The binder covers a surface of the single-stranded DNA-binding protein from a Chloroflexota bacterium that is made of strands, the edge of a helix and an adjoining loop. Positively charged side chains lie there among aromatic and aliphatic ones.

Target sequence: MLNKCQIIGHLGADPEMRNSASGALVATFNVAVNYWFRDSDGASQEQTEWYSVVVSGREAELCQQYLFKGSRVYCEGPNRTRQYQTQEGELRYVTELYARSVKFLSPRSASPGTGPSESSFESDGAEPF

The starting binder, a three-helix minibinder of 63 residues: SDFEAIFAAIAAEAGDDPEVLREFIYDVQENIRYMEENGFDPEEIASYRRFLAKLQEMLREIS

The two are predicted to dock like this:
């Protein structure tokens, strides 16, 4: 049996970090994947698919260090669907890519100009660091 | 391999446009620099270097 998903796309937000029940580090992030196809009329169409990606262990540490909103990334691993219950008691299903391999395709300095510049002194209530 | 899939995707996006390919090459070079400066696994860095070499070869072929 084969369950292998490969995506290249961009992060929608910085990775969220947590620890599993066993104490292993886990990174989660959403990846936007754009692709083109021809519709029945022969016209080019573009669609964006969102993938929920889960990374654990050492790879999660690397994701924390390297990835940020807008980062281009390659992820490979099985897709798995799990069930959870909302606070209202409704059952929901989520499909996640459990990445076994992550390759970083944007440099860390490729952030959209949101570096840790502190030229404004009006942000005394925020901790940008 | 993972980098073979990535290379195919980049080649499809770049086509015969060397400027698109130069942009990807710059990004990979910056990735490698960051990894070296931050103590990433040498074998991981080597895999990116091999990938960079393939991109540079492609640039020479379409230039």
């Amino acid at each position: 049996m084969l369950n292998k998903c490969q995506i290249i796309g961009h992060l929608g937000a910085d990775p969220e970090m947590r620890n599993s029940a066993s104490g292993a580090l886990v990174a989660t992030f959403n990846v936007a994947v754009n692709y083109w196809f021809r519709d029945s009329d022969g016209a080019s169409q573009e669609q964006t698919e969102w993938y929920s990606v889960v990374v654990s262990g050492r790879e999660a540490e690397l994701c924390q260090q390297y990835l940020f909103k807008g980062s281009r990334v390659y992820c490979e691993g099985p897709n798995r669907t799990r069930q959870y219950q909302t606070q209202e008691g409704e059952l929901r299903y989520v499909t996640e890519l459990y990445a076994r391999s992550v390759k970083f395709l944007s440099p860390r300095s490729a952030s959209p100009g949101t570096g840790p510049s502190e030229s404004s002194f009006e942000s005394d209530g925020a901790e940008p660091f | 391999s993972d980098f073979e899939a990535i290379f195919a995707a980049i080649a499809a996006e770049a086509g015969d446009d060397p400027e698109v390919l130069r942009e990807f090459i710059y990004d990979v070079q910056e990735n490698i620099r960051y990894m070296e400066e931050n103590g990433f696994d040498p074998e991981e860095i080597a895999s990116y270097r091999r990938f960079l070499a393939k991109l540079q070869e492609m640039l020479r072929e379409i230039s």

All structures and effects on binding described here come from computer prediction, not laboratory measurement. Each variant is built on, and compared with, the best design so far, called the reference. Replacements are always in the binder.

How does I6Q/F24R fare against the target, compared with the starting reference?

Prediction: It fares far worse. In the reference, I6 on helix 1 nestles among target I8, Y74, K103 and L105, while F24 on helix 2 lies against target R72. The variant cannot be placed reliably on the target. A polar amide in a greasy patch and a positive charge beside an arginine are both plausible causes.

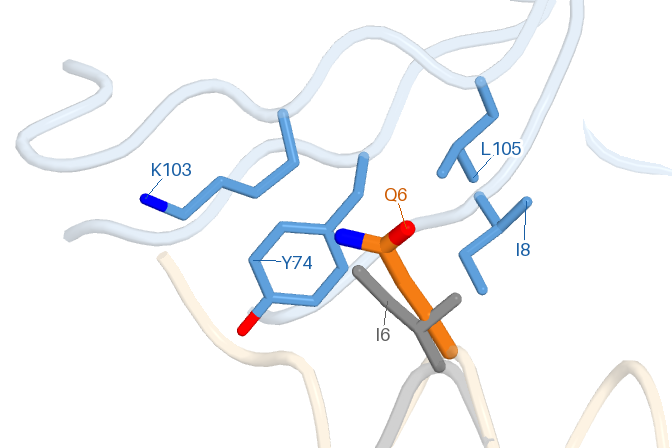
I6Q laid onto the reference pose, with the old side chain gray, the new one orange, and target I8, Y74, K103 and L105 blue. These views use one predicted model apiece and draw its polar contacts as dashes; the text goes by what most predictions agree on, which may be fewer bonds.

Does F3I/N31H leave binding intact?

Prediction: No, it impairs binding severely. F3 on helix 1 rests against target K103, and N31 on helix 2 hydrogen-bonds to the backbone of target F104. No dependable complex emerges after the replacements. Isoleucine lacks the flat ring, and histidine may not match the amide's bonding geometry, but their effects cannot be separated.

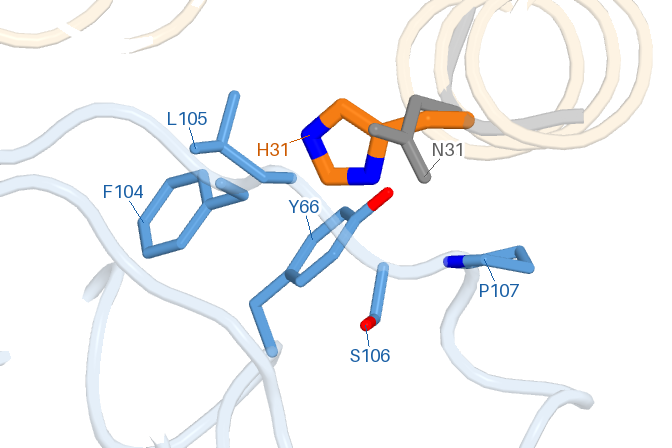
N31H laid onto the reference pose, near target Y66 and F104 to P107.

Is E30F/Y48F likely to improve, impair or maintain binding?

Prediction: It likely impairs it greatly. E30 on helix 2 contacts target P107, and Y48 on helix 3 hydrogen-bonds to the backbone of target F104. The variant's position is uncertain. Phenylalanine has no hydroxyl to make that bond, and at position 30 it may leave a nonpolar ring exposed.

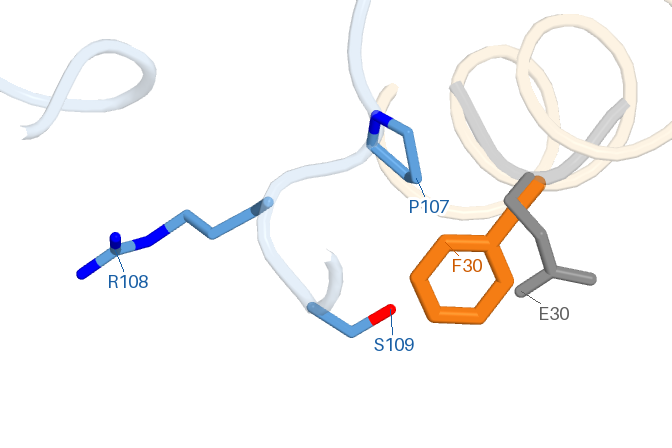
E30F laid onto the reference pose, beside target P107, R108 and S109.

Is binding enhanced by F51L?

Prediction: Yes, it is enhanced. Neither side chain at this helix 3 position touches the target consistently, and binder D2 loses its packing against target K103, so the contacts do not explain the gain. Leucine may alter how the helices fit together. F51L joins the reference.

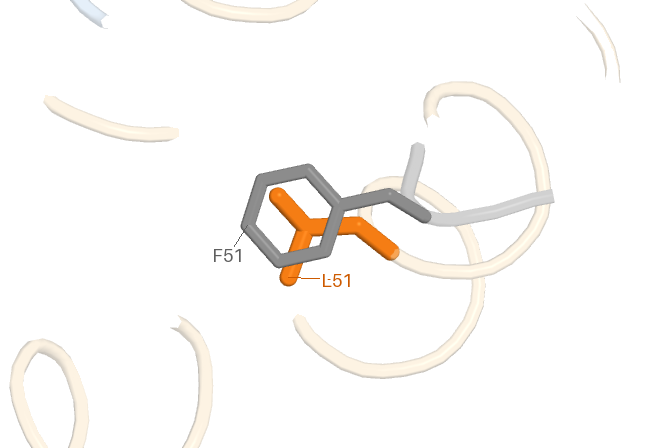
F51L, with no target residue near enough to be drawn.

True or false: relative to the reference, F40N/E44Y would favor binding?

Prediction: False; it would strongly disfavor it. F40, in a binder loop, only grazes target L62 in this reference, while E44 on helix 3 forms a salt bridge with target K103. The variant finds no convincing placement. Tyrosine cannot supply the negative charge, and asparagine makes the loop less hydrophobic; either could matter.

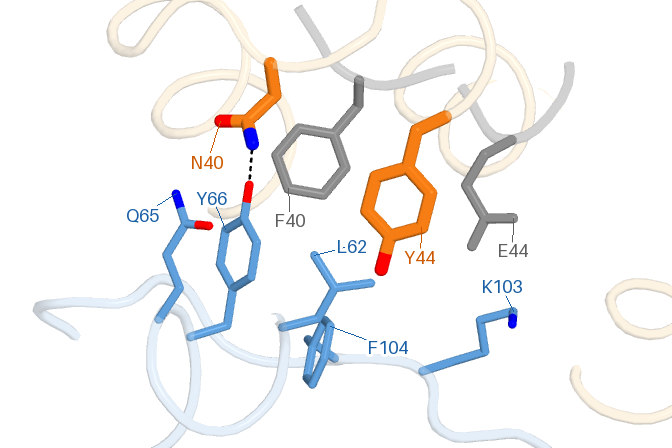
F40N/E44Y with target L62, Q65, Y66, K103 and F104.

Does D27Q/E44D hold on to the target more tightly?

Prediction: Seemingly not; its grip loosens sharply. D27 on helix 2 pairs with the charge of target R72 and leans on target P107, while binder E44 pairs with target K103. The variant's contacts cannot be read with confidence. Glutamine removes a charge and aspartate shortens a side chain, so these salt bridges may suffer.

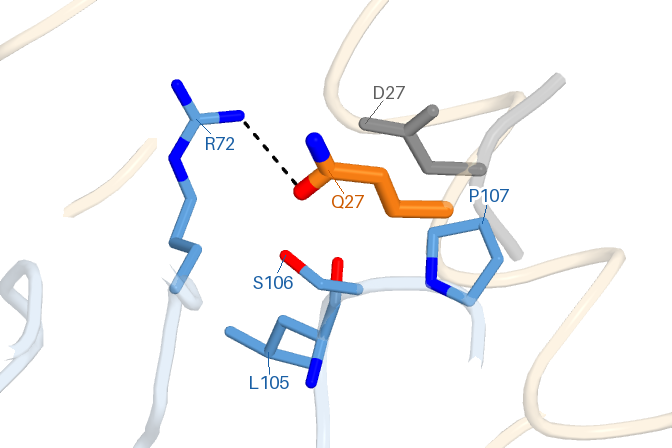
D27Q with target R72, L105, S106 and P107.

How does M35L/F40W fare compared with the reference?

Prediction: It fares better. M35 on helix 2 has no lasting target contact in the reference, whereas L35 packs against target Y66. Where F40 only brushes target L62, the larger W40 spreads over target L62, Y66 and F104. Fuller coverage of this hydrophobic patch may explain the gain, though neither replacement is tested alone. Both are carried forward.

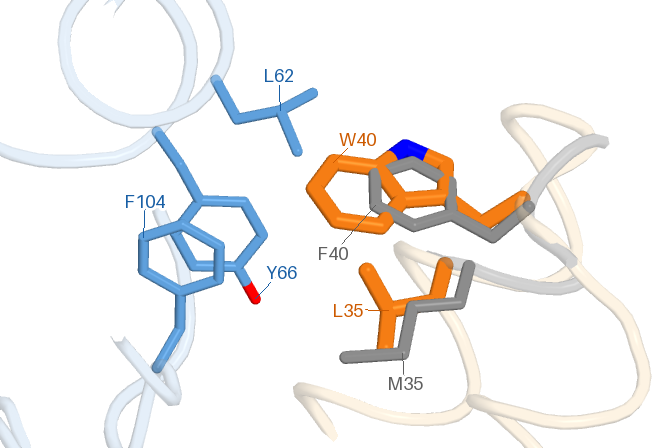
M35L/F40W with target L62, Y66 and F104.

Does Y48F on its own leave binding intact?

Prediction: No, it impairs binding severely. The hydrogen bond from Y48 to the backbone of target F104 disappears, and F48 merely skims target K103, F104 and L105. Since only the hydroxyl is removed, that bond appears to be an important anchor. Its loss could also account for the E30F/Y48F result, leaving the effect of E30F unknown.

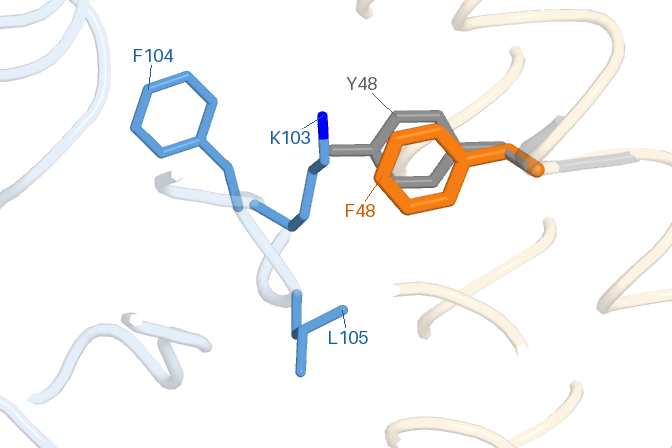
Y48F with target K103, F104 and L105.

Would you expect D2V/F3W to improve, impair or maintain binding?

Prediction: It likely impairs it. D2 on helix 1 hydrogen-bonds to target Y74 and S101 and, in this reference, packs against target Y74 and K103. Valine keeps only the packing, while W3 rests on target K103 as F3 does. The lost hydrogen bonds may outweigh any relief from removing a negative charge near target E76.

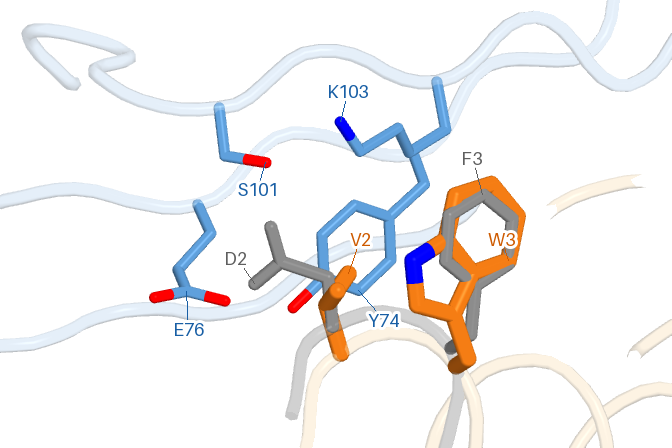
D2V/F3W with target Y74, E76, S101 and K103.

Is binding enhanced by A9Q/D27E?

Prediction: No, it is greatly diminished. A9 on helix 1 lightly touches target I8, and D27 sits against target P107 while bridging to target R72. No reliable arrangement is found for the variant. Glutamate keeps the charge but may be too long for this spot, or glutamine may crowd target I8.

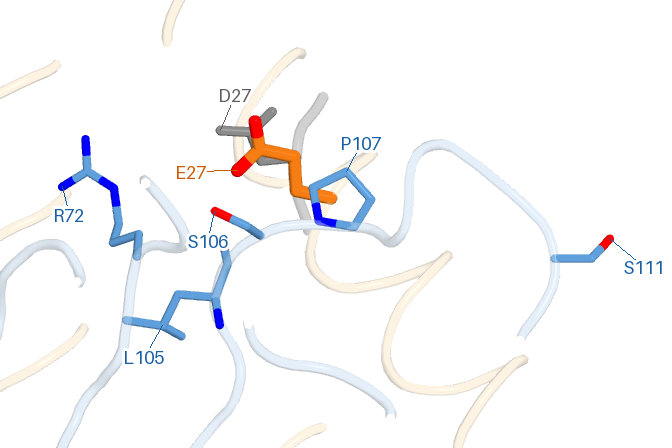
D27E with target R72, L105, S106, P107 and S111.

True or false: Y26R/D27N would favor binding?

Prediction: False; it would strongly disfavor it. Y26 on helix 2 makes no regular target contact, whereas D27 engages target R72 and P107. The variant has no well-defined bound position. Asparagine resembles aspartate in shape but cannot form the salt bridge, and the new arginine adds positive charge near an already basic surface.

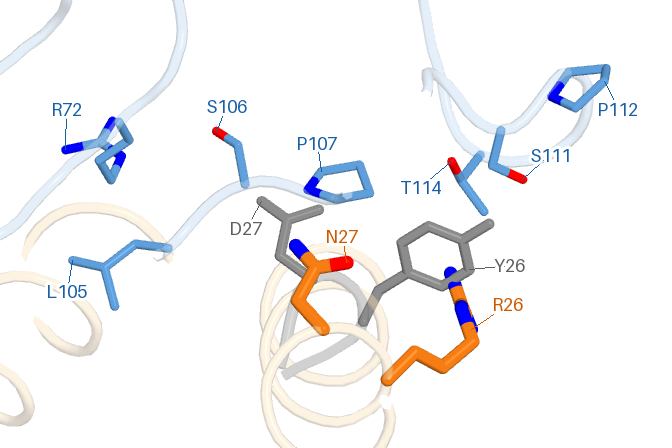
Y26R/D27N with target R72 and loop residues including P107, S111 and P112.

Does F3V/F24V hold on to the target more tightly?

Prediction: Seemingly not; its grip loosens greatly. V3 no longer keeps contact with target K103, and V24 scarcely reaches target R72. The binder shifts, bringing its A9 and I10 against target I8 and its E13 into a salt bridge with target R72. Meanwhile, binder D2 loses its hydrogen bonds to target Y74 and S101, and binder I6 leaves target L105. The new contacts apparently cannot make up for those lost.

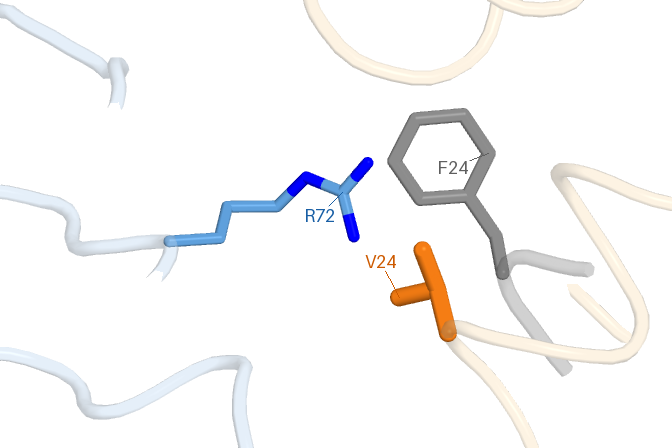
F24V with target R72.

How does Y34A fare compared with the reference?

Prediction: It fares far worse. Y34 on helix 2 lies against target Y66 and R108, linking the target's helix and loop. With alanine there, the binder cannot be positioned with confidence. This single replacement suggests that the broad tyrosine side chain gives support that a methyl group cannot.

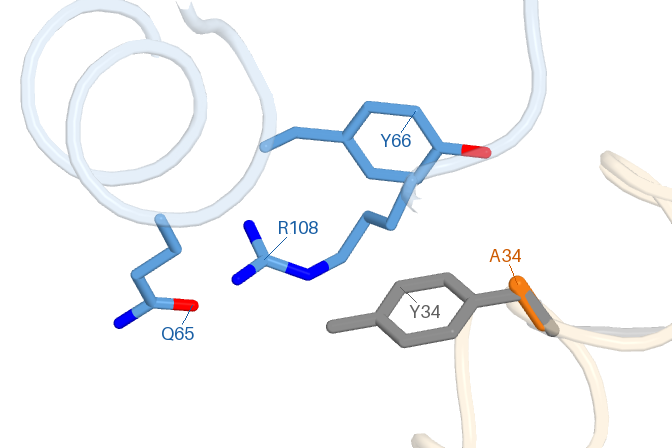
Y34A laid onto the reference pose, near target Q65, Y66 and R108.

Does F3W/W40L leave binding intact?

Prediction: Yes, and it improves it greatly. W3 keeps the contact with target K103, while L40 gives up tryptophan's packing against target L62, Y66 and F104 and just brushes Y66. The binder shifts toward target R108, which gains a hydrogen bond from binder N31, packing from L35 and a salt bridge from E44, now parted from target K103.

The smaller loop residue may permit this new seating, but the credit cannot be divided. F3W also appears in the poorer D2V/F3W variant, so it does not guarantee a gain. Both F3W and W40L enter the reference.

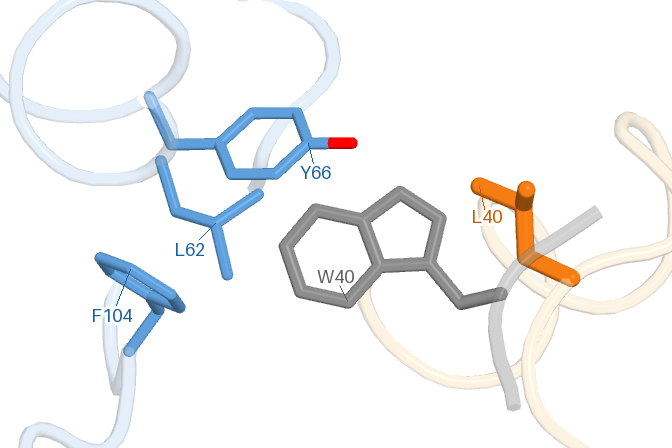
W40L with target L62, Y66 and F104.

Is V20L/E43D likely to improve, impair or maintain binding?

Prediction: It likely maintains it. Position 20 on helix 2 and position 43 on helix 3 have no persistent target contact before or after. Both replacements preserve chemical character, which fits the similar outcome. The reference stays as it is.

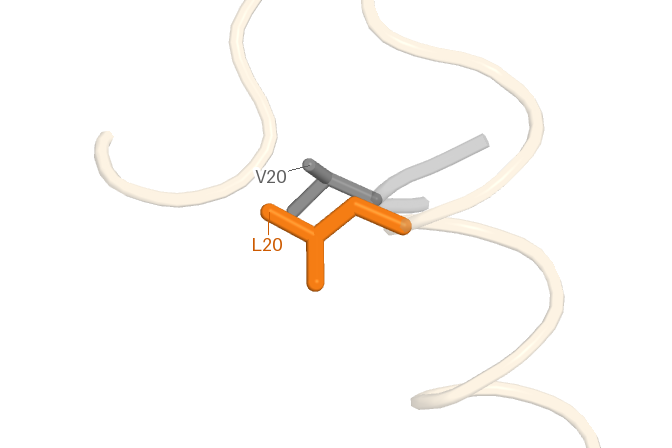
V20L, with no target residue near enough to be drawn.

Is binding enhanced by N31L/L40A?

Prediction: No, it is diminished. In the reference, N31 hydrogen-bonds to target R108 and the backbone of target S106. L31 instead packs against target F104 and P107, and A40 loses the light touch on target Y66. Binder L35 returns to target Y66 and E44 to target K103, both leaving target R108, which also loses a hydrogen bond from binder Y48. The added packing seems a poor trade for the network around that arginine.

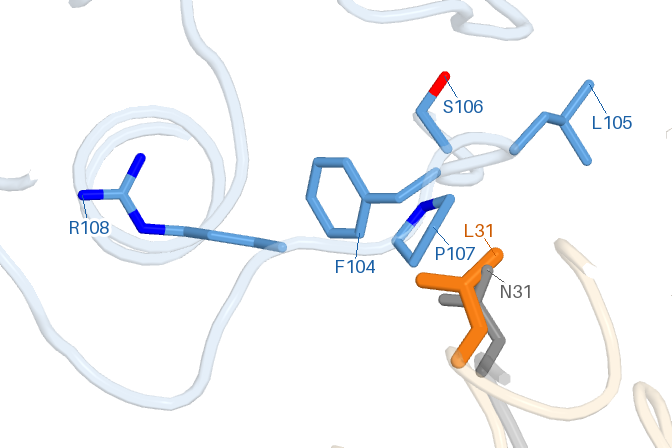
N31L with target F104, L105, S106, P107 and R108.

The best design overall is the F3W/W40L variant. It differs from the start by F3W/M35L/F40L/F51L and is predicted to bind far better, with a confidently modelled interface.

Final sequence: SDWEAIFAAIAAEAGDDPEVLREFIYDVQENIRYLEENGLDPEEIASYRRLLAKLQEMLREIS

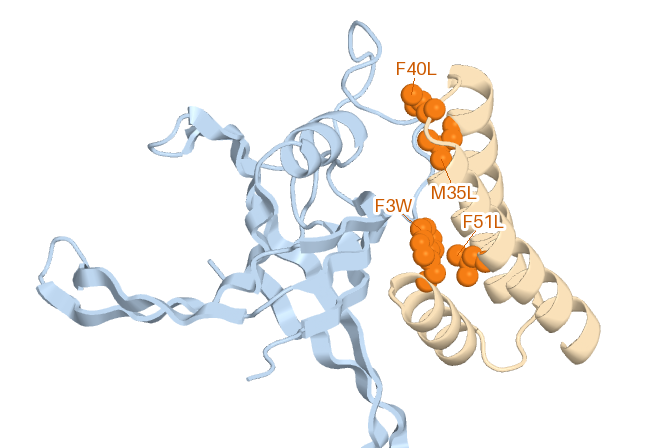
The final complex, with the target pale blue, the binder pale orange and the side chains that differ from the start as orange spheres.

Along the target's strands, the predictions favor aspartate at binder position 2 for hydrogen bonds to target Y74 and S101, an aromatic ring at 3 against target K103, and a hydrophobic side chain at 6 among target I8, Y74 and L105. Target R72 is best met by a ring at 24 and aspartate at 27. Glutamine, glutamate and asparagine at 27 all accompany large predicted losses, suggesting that both charge and length matter, although all these positions are tested only in paired replacements.

Toward the target's helix and loop, the clearest evidence supports tyrosines at binder positions 34 and 48, the first for packing against target Y66 and R108, the second for its hydroxyl bond to the backbone of target F104. The favored design also gathers N31, L35 and E44 around target R108, with leucine at 40 and, away from the interface, at 51.

The predictions argue against shrinking the rings at 3, 24 and 34, making position 6 polar, swapping hydrogen-bonding groups for nonpolar ones, removing the acids that form salt bridges, or adding positive charge near target R72.